# An antibody Fv against a DUF190 protein, one mutation at a time

Let's begin with the surface the antibody covered. On the target, a DUF190 domain-containing protein, it spanned two helical stretches and nearby loops, where acidic and basic side chains lay among hydrophobic ones.

The target sequence: MRGFLVIFFTQQSRRHQGKMLGDWIVDLAKEMGLRGATLSTGIEGFGHTGRLHSSHFFEFADQPTEIRMAITEDESDRLFKRLEAEDFSVFFIKTPIEMGSVGKNTNGPHSA

The starting Fv: VH: QITLKESGPTLVKPTQTLTLTCTVSGFSLTDKNVHWIRQPPGKALEWLGVIILNGNAAYNAAFMSRLTITKDNSKNQVVLTMNNMDPVDTATYYCARQSSDFPGLAYWGQGTLVTVSS VL: DIQMTQSPSSLSASVGDRVTITCKASQDIFIFLAWYQQKPGKAPKLLIYDGTNRQTGVPDRFSGSGYGTDFTFTISSLQPEDIATYFCQQNFELAFTFGQGTKLEIK

Predicted complex (target, then binder):
């Protein structure tokens, strides 16, 4: 089944509607019934702004976070239309993928 | 205190261009989108468009050929321009924004009635 | 665009009655529906967000329920000050769209 790997890049300090932005994105994905989303926190890195983000270097500083999801084209279209309605911006990458389940009797992307 | 207020002409002749200004207070236009909505007398609300944080706009497809929304962050002003006005465009025009704590258009201007007639 | 169909277009009820208004979306909007009250000559007032949550200061006689495409707004015991037009609105995606409204009158 064709779809997209979508990764959002943000920081723990970013907030939206009283939540950390990463948590808000995961909650949205759950509400929309998306296949899954993983929030991870990096130890160190820098983003498109060039600022250094590290949990070891800045104990009270802004830790990098990523939200990863593998979604269909329709889910991606609806997700991004939803995000366009919000009062924030977030950096993302989106890459075409093939995805599916292996093993017995799945009705996901392999069913007709 | 968050406020929005629409200002501009209340009477426009057919074919003329309407320009309305939404003046905001209590928040920055760099932080919140501002929406334009209209309501013809006795009819449903129609969403017209939004000015986004980065200065780009999105429009209702039914109006996009004649509608422009711009802003000046330093003046706290959002400007709606609608070309080629027609009597069917007679409506109360509102600007509005969402809450910071929850979704939904929680803050509205008082609205301004624009009548289009010869 | 997501079409919002609201029913009924008008209704008349007595003080103390339970009032129910429905709203149907042409596509799945999950929870992302709001209800507004609008009195003559005034801007709409947000009552319910995310389908079910009351805005601060809204009396608890107002409630919302539903998910996906079918939503319900209820006034549990109608009061004289509730004379207004009520609108649903999807805020899942742009363009935001509104129901046509329900004009509520007191008998």
């Amino acid at each position: 089944m064709r779809g997209f790997l979508v990764i959002f890049f943000t920081q723990q300090s970013r907030r939206h509607q009283g939540k950390m932005l990463g948590d808000w994105i995961v909650d949205l994905a759950k509400e929309m019934g998306l296949r899954g989303a993983t929030l991870s926190t990096g130890i160190e890195g820098f983003g498109h702004t060039g600022r250094l983000h590290s949990s070891h270097f800045f104990e009270f500083a802004d830790q990098p976070t990523e939200i990863r999801m593998a979604i269909t084209e329709d889910e991606s279209d609806r997700l991004f239309k939803r995000l366009e309605a919000e009062d924030f911006s977030v950096f993302f990458i989106k890459t075409p993928i093939e995805m599916g389940s292996v093993g017995k009797n799945t009705n996901g992307p392999h069913s007709a | 205190q968050i406020t929005l207020k629409e200002s501009g002409p209340t009477l426009v002749k057919p074919t003329q261009t309407l320009t309305l200004t939404c003046t905001v207070s209590g928040f920055s236009l760099t932080d919140k989108n501002v929406h334009w909505i209209r309501q013809p007398p006795g009819k449903a609300l129609e969403w017209l468009g939004v000015i986004i944080l980065n200065g780009n706009a999105a429009y209702n497809a039914a109006f996009m050929s004649r509608l422009t929304i711009t802003k000046d962050n330093s003046k706290n002003q959002v400007v709606l321009t609608m070309n080629n006005m027609d009597p069917v465009d007679t409506a109360t025009y509102y600007c509005a924004r969402q809450s910071s704590d929850f979704p939904g258009l929680a803050y509205w201007g008082q609205g301004t009635l624009v009548t289009v007639s010869s | 665009d997501i079409q919002m169909t609201q029913s009924p277009s008008s209704l008349s009820a007595s003080v103390g009655d339970r009032v129910t208004i429905t709203c149907k979306a042409s596509q799945d909007i999950f929870i992302f529906l709001a209800w507004y009250q609008q009195k003559p000559g005034k801007a709409p007032k947000l009552l319910i967000y995310d389908g079910t949550n009351r805005q601060t200061g809204v009396p608890d006689r107002f409630s919302g329920s539903g998910y996906g495409t079918d939503f319900t707004f209820t006034i549990s015991s109608l009061q004289p000050e509730d004379i207004a037009t009520y609108f649903c609105q999807q805020n899942f995606e742009l363009a935001f769209t509104f129901g046509q409204g329900t004009k509520l009158e007191i008998k």

Residues were numbered sequentially along each chain, not by an antibody convention. Every structure and outcome here was computed, so statements about binding reflect the quality of a predicted interface and were never checked by experiment.

In the starting model, the light chain covered the target's helices around Glu31, Met32, Arg78 and Arg82, while the heavy chain met the target's Asp87 in a loop. Each variant was made from the running best, initially the starting design, and compared with it.

## 1. Heavy-chain K32H

With heavy-chain K32H, predicted affinity fell sharply. The lysine, in CDR-H1, had rested against the target's Asp87, whereas the histidine variant could not be placed reliably on the target. Histidine is shorter and mostly uncharged, so it may have been a poorer neighbour for that carboxylate.

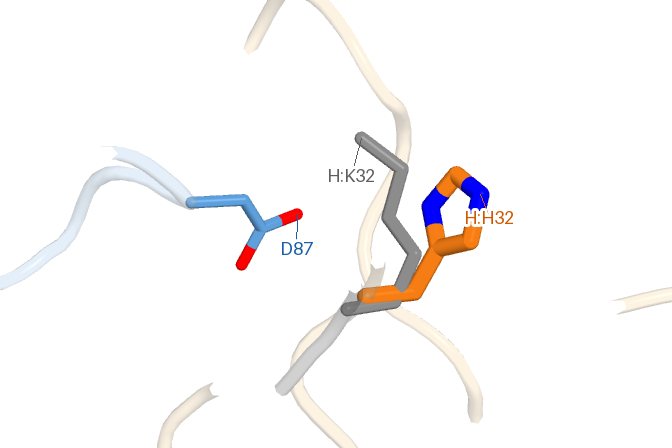
Heavy-chain K32H laid onto the earlier pose, with the old side chain in gray, the new one in orange and the target's Asp87 in blue. Each close-up shows one of several predicted models, with close polar atoms joined by dashes; a bond that most other predictions lack is treated as absent in the text.

## 2. Light-chain F92L

Light-chain F92L ranked far lower than the running best. This CDR-L3 phenylalanine had nestled against the target's Met32, Arg78 and Arg82, and with leucine no trustworthy binding arrangement emerged. An aromatic face suits both methionine and arginine, and the smaller leucine probably could not span the same patch.

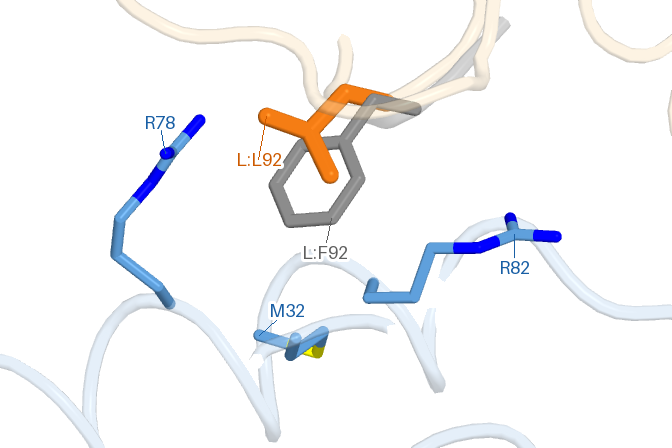
Light-chain F92L superimposed on the earlier pose, with the target's Met32, Arg78 and Arg82.

## 3. Heavy-chain D101P

In CDR-H3, heavy-chain D101P brought a large fall in predicted affinity. The aspartate had only grazed the target's Gln17, yet the variant's placement became uncertain. So faint a contact did not explain the result, though proline's rigid backbone might have reshaped the loop.

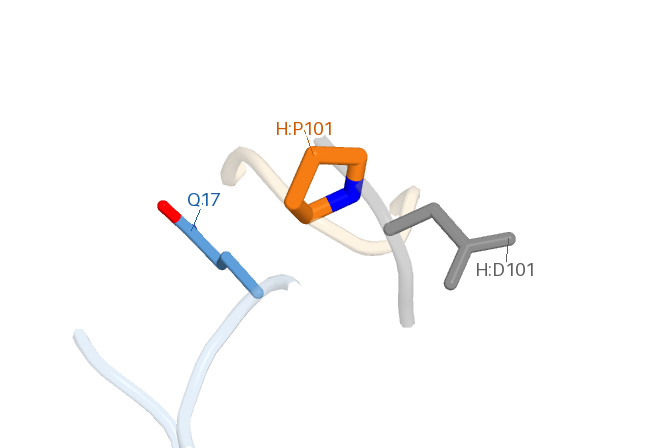
Heavy-chain D101P with the target's Gln17.

## 4. Light-chain I31N

Next came light-chain I31N, which ranked much lower. The CDR-L1 isoleucine had leaned on the target's Glu31; the asparagine model was too doubtful to read contacts from. Perhaps a short, neutral amide gave up that packing without offering the glutamate enough in return.

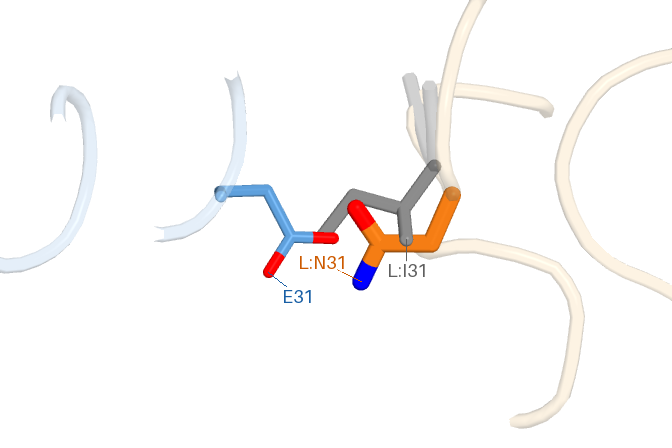
Light-chain I31N with the target's Glu31.

## 5. Heavy-chain K32E

Heavy-chain K32E reversed a charge, and predicted affinity fell steeply. Lysine's contact with the target's Asp87 gave way to a complex with no dependable geometry. Repulsion between carboxylates was plausible, but histidine had also fared badly, so the simpler inference was that the long, positive side chain mattered.

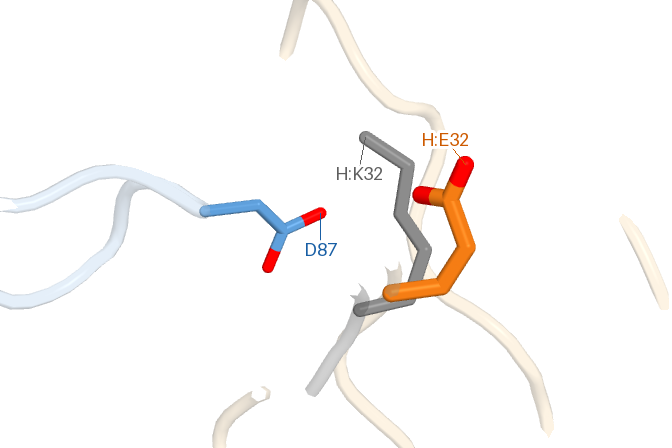
Heavy-chain K32E overlaid on the earlier pose, with the target's Asp87.

## 6. Light-chain F92W

A larger ring, light-chain F92W, ranked far below the running best. Phenylalanine had fitted against the target's Met32, Arg78 and Arg82, but tryptophan left the docking unresolved. Taken with leucine, this suggested that the site was particular about size and shape, and that aromatic character alone was not enough.

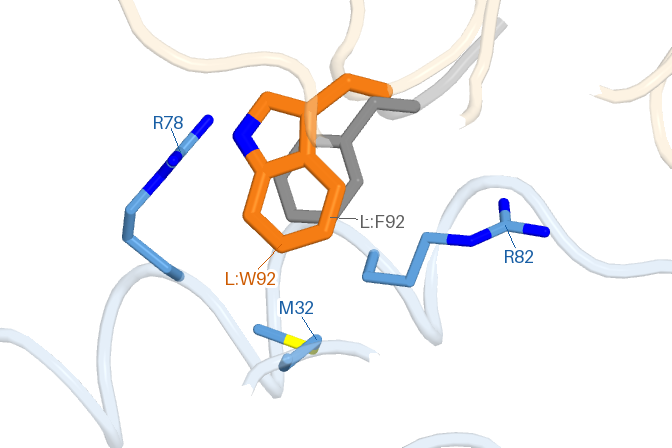
Light-chain F92W laid onto the earlier pose, with the target's Met32, Arg78 and Arg82.

## 7. Heavy-chain L53Y

Heavy-chain L53Y sent predicted affinity down a long way. The CDR-H2 leucine had lightly brushed the target's Asp87 and Phe88, and the tyrosine variant found no convincing position. A bulkier side chain may have been hard to accommodate beside that target loop.

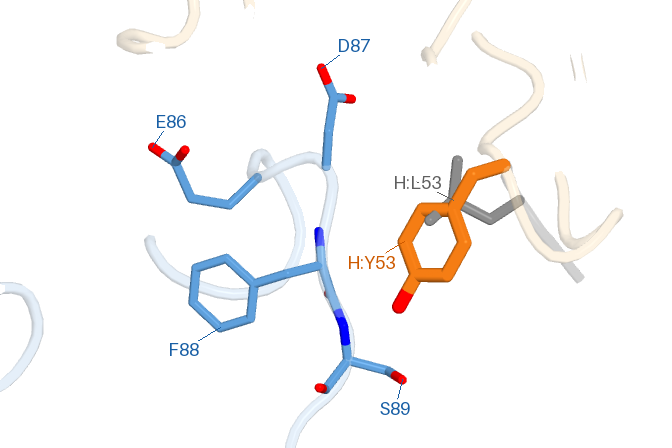
Heavy-chain L53Y superimposed on the earlier pose, with the target's Glu86, Asp87, Phe88 and Ser89.

## 8. Light-chain E93H

The variant carrying light-chain E93H ranked much lower. The CDR-L3 glutamate had lain against the target's Lys81, while the histidine complex could not be modelled with confidence. No salt bridge had been seen there, but losing a negative charge near the lysine could still have been costly.

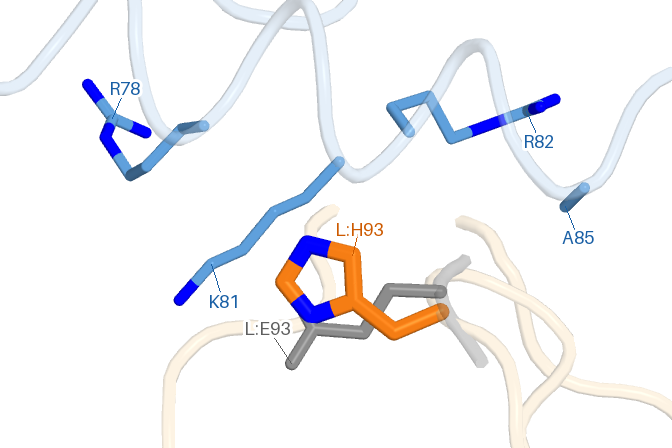
Light-chain E93H with the target's Arg78, Lys81, Arg82 and Ala85.

## 9. Heavy-chain P103Y

After heavy-chain P103Y, predicted affinity fell heavily. The proline had made only glancing contact with the target's Gln17, and the variant had no reliable binding mode. The contacts offered little explanation; tyrosine may have crowded the interface, or CDR-H3 may have needed proline's stiffness.

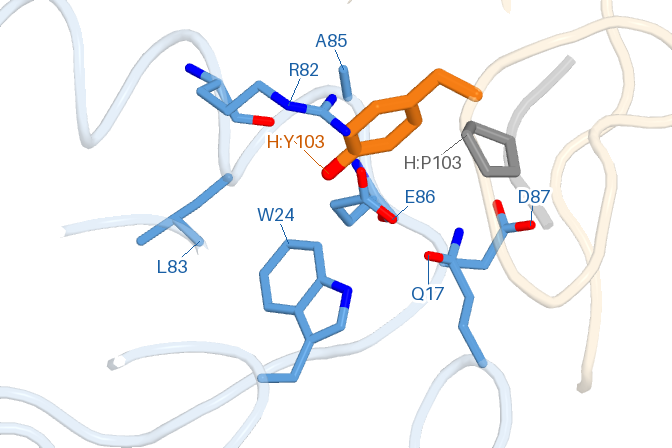
Heavy-chain P103Y overlaid on the earlier pose, with target residues including Gln17, Trp24, Arg82 and Asp87.

## 10. Light-chain F30M

Light-chain F30M exchanged one hydrophobic residue for another and ranked far lower. The CDR-L1 ring had sat against the target's Met32, and without it the antibody's position was uncertain. A flexible methionine was presumably a poor substitute for a flat, rigid surface. The starting design remained the running best.

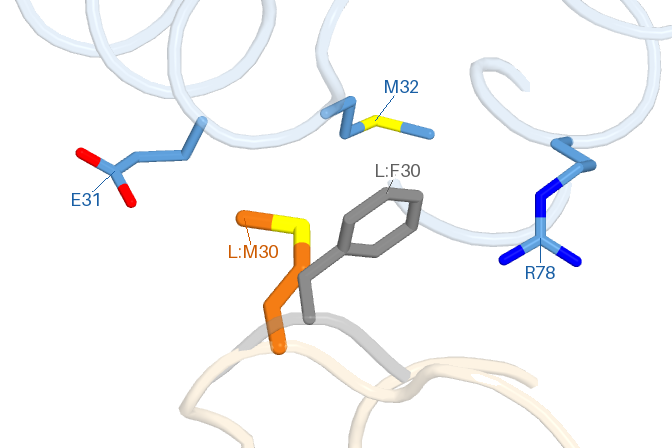
Light-chain F30M with the target's Glu31, Met32 and Arg78.

## 11. Light-chain F96E

Light-chain F96E left predicted affinity about where it was. The CDR-L3 phenylalanine had pressed against the target's Ala85, which glutamate scarcely reached. Elsewhere, heavy-chain Leu53 settled against the target's Asp87, and heavy-chain Gln98 gained a hydrogen bond to that same aspartate. These gains may have offset the loss. The mutation was not kept.

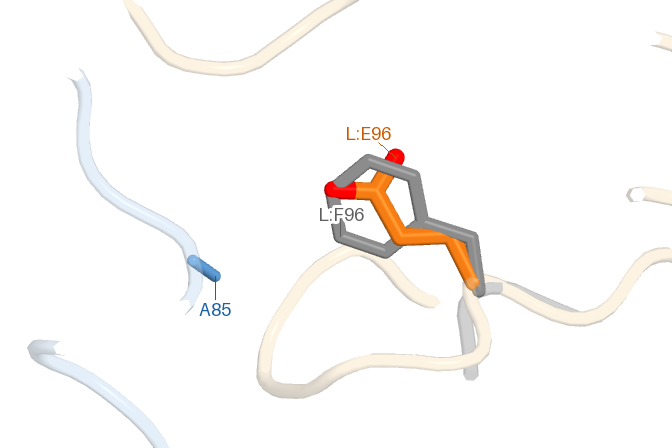
Light-chain F96E with the target's Ala85.

## 12. Heavy-chain I52L

With heavy-chain I52L, predicted affinity rose, and the variant became the running best. The CDR-H2 isoleucine had made no consistent contact with the target, and leucine only skimmed the target's Glu84. That hardly accounted for the gain. Moving the side chain's branch point away from the backbone might have let the loop sit more comfortably.

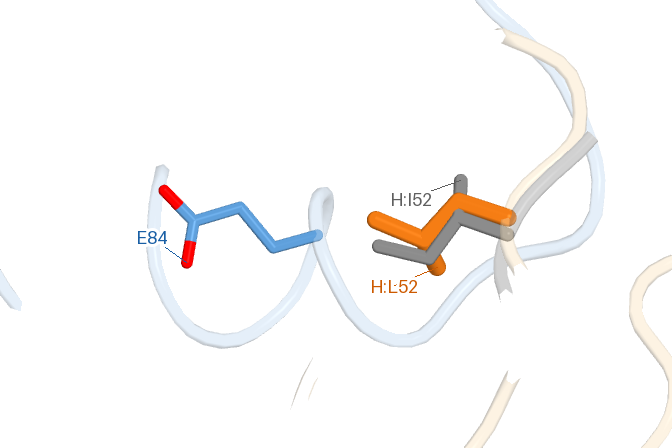
Heavy-chain I52L with the target's Glu84.

## 13. Heavy-chain L53R

Added on top of I52L, heavy-chain L53R ranked far lower. In the running best, the leucine lay against the target's Phe88; with arginine, no credible complex was predicted. Since tyrosine had also done poorly, a compact, nonpolar side chain seemed the better match for this spot.

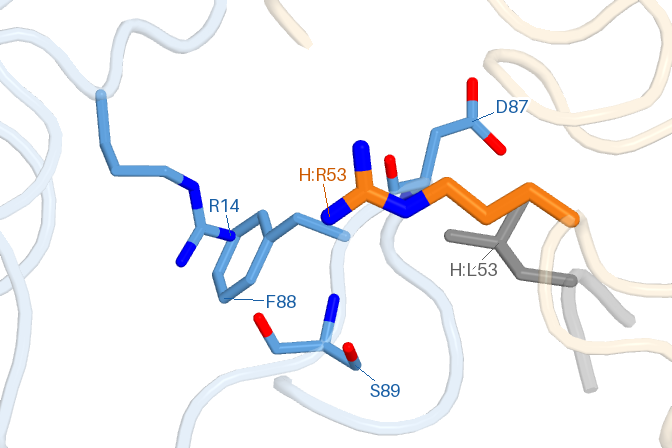
Heavy-chain L53R laid onto the earlier pose, with the target's Arg14, Asp87, Phe88 and Ser89.

## 14. Light-chain I31R

Light-chain I31R produced a large rise in predicted affinity and joined heavy-chain I52L in the running best. Like isoleucine, arginine lay against the target's Glu31, but it also formed a salt bridge with it. Its long stem could preserve packing while its charged tip paired with the acid, a combination that asparagine lacked and a likely reason for their different outcomes.

Other contacts shifted too. Light-chain Tyr67 gained a hydrogen bond to the target's Glu31, while light-chain Phe32 lost its contact with that residue. Heavy-chain Gln98 gained a hydrogen bond to the backbone of the target's Ala85. The salt bridge may therefore have supplied only part of the benefit.

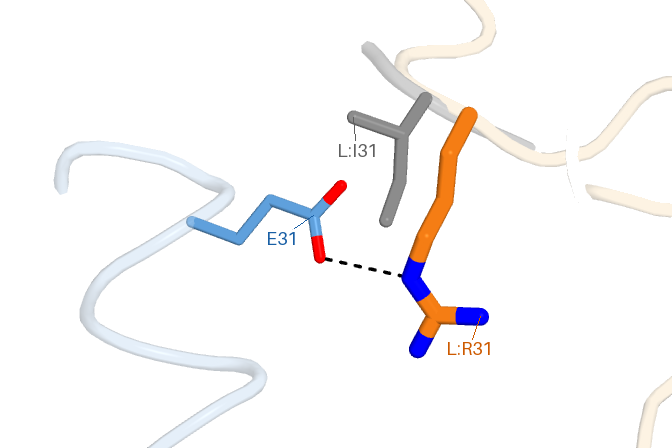
Light-chain I31R with the target's Glu31.

## 15. Light-chain F92L

Tried again on this newer background, light-chain F92L ranked lower and was not kept. Leucine retained phenylalanine's packing and backbone hydrogen bond with the target's Arg82, but lost the contacts with the target's Met32 and Arg78. The backbone hydrogen bond from light-chain Asp28 to that Arg78 also disappeared.

This supported the idea that leucine was too small to span the patch. The penalty was milder than before, possibly because the retained mutations steadied the rest of the interface.

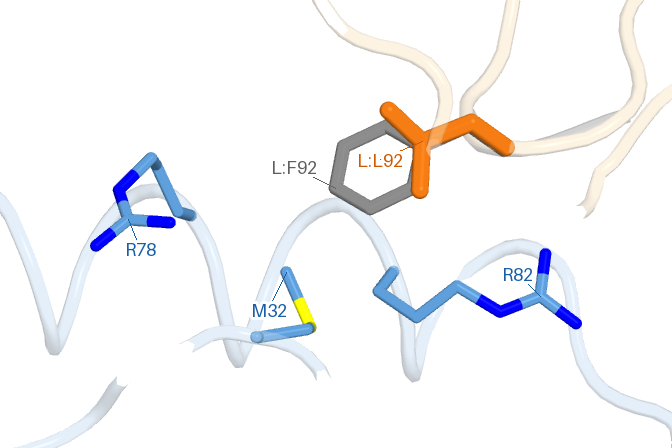
Light-chain F92L with the target's Met32, Arg78 and Arg82.

## 16. Heavy-chain F102H

Heavy-chain F102H ranked about level with the running best. At this CDR-H3 position, either ring made only marginal contact with the target's Gln17, which may explain the tolerance. Heavy-chain Gln98 lost its hydrogen bond to the backbone of the target's Ala85, apparently at little cost. The mutation was not carried forward.

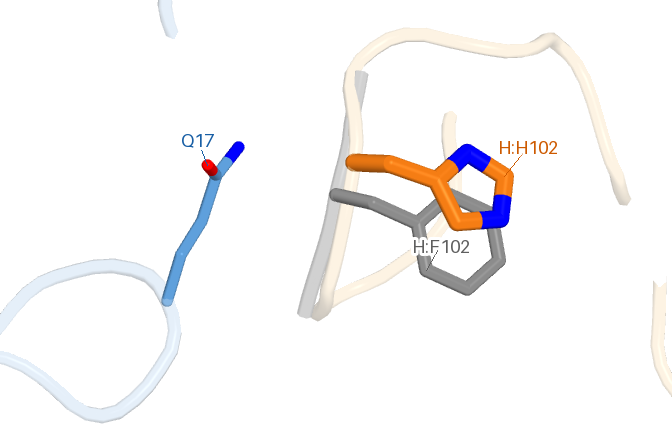
Heavy-chain F102H with the target's Gln17.

## The final design and what the target wanted

The best design overall carried heavy-chain I52L and light-chain I31R. It ranked far higher than the start, and its interface was predicted with confidence.

The final Fv: VH: QITLKESGPTLVKPTQTLTLTCTVSGFSLTDKNVHWIRQPPGKALEWLGVILLNGNAAYNAAFMSRLTITKDNSKNQVVLTMNNMDPVDTATYYCARQSSDFPGLAYWGQGTLVTVSS VL: DIQMTQSPSSLSASVGDRVTITCKASQDIFRFLAWYQQKPGKAPKLLIYDGTNRQTGVPDRFSGSGYGTDFTFTISSLQPEDIATYFCQQNFELAFTFGQGTKLEIK

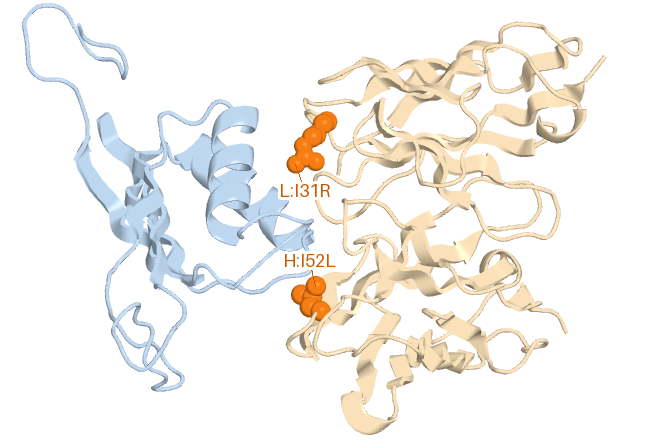
The whole final complex, with the target in pale blue, the binder in pale orange, and the heavy-chain I52L and light-chain I31R side chains as orange spheres.

So what did the predictions favor? Over the helices, they favored a long, positive side chain at light-chain position 31, paired with the target's Glu31. They preferred phenylalanine at light-chain position 30, against the target's Met32, and at light-chain position 92, across the target's Met32, Arg78 and Arg82. Beside the target's Lys81, acidic light-chain Glu93 did better than histidine.

Along the target's loop, they favored a long, positive heavy-chain Lys32 beside the target's Asp87, which also formed hydrogen bonds with heavy-chain Asn33, a position never varied. Leucine suited heavy-chain position 53, against the target's Phe88, and also heavy-chain position 52, for less obvious reasons. Light-chain position 96 and heavy-chain position 102 each tolerated the one substitution tried.

The changes to avoid, by these predictions, were replacing light-chain Phe30, shrinking or enlarging light-chain Phe92, removing charges that complemented the target, and putting a short, neutral amide opposite the target's Glu31. They also disfavored larger, more polar residues at heavy-chain position 53, and the CDR-H3 mutations that added or removed a proline.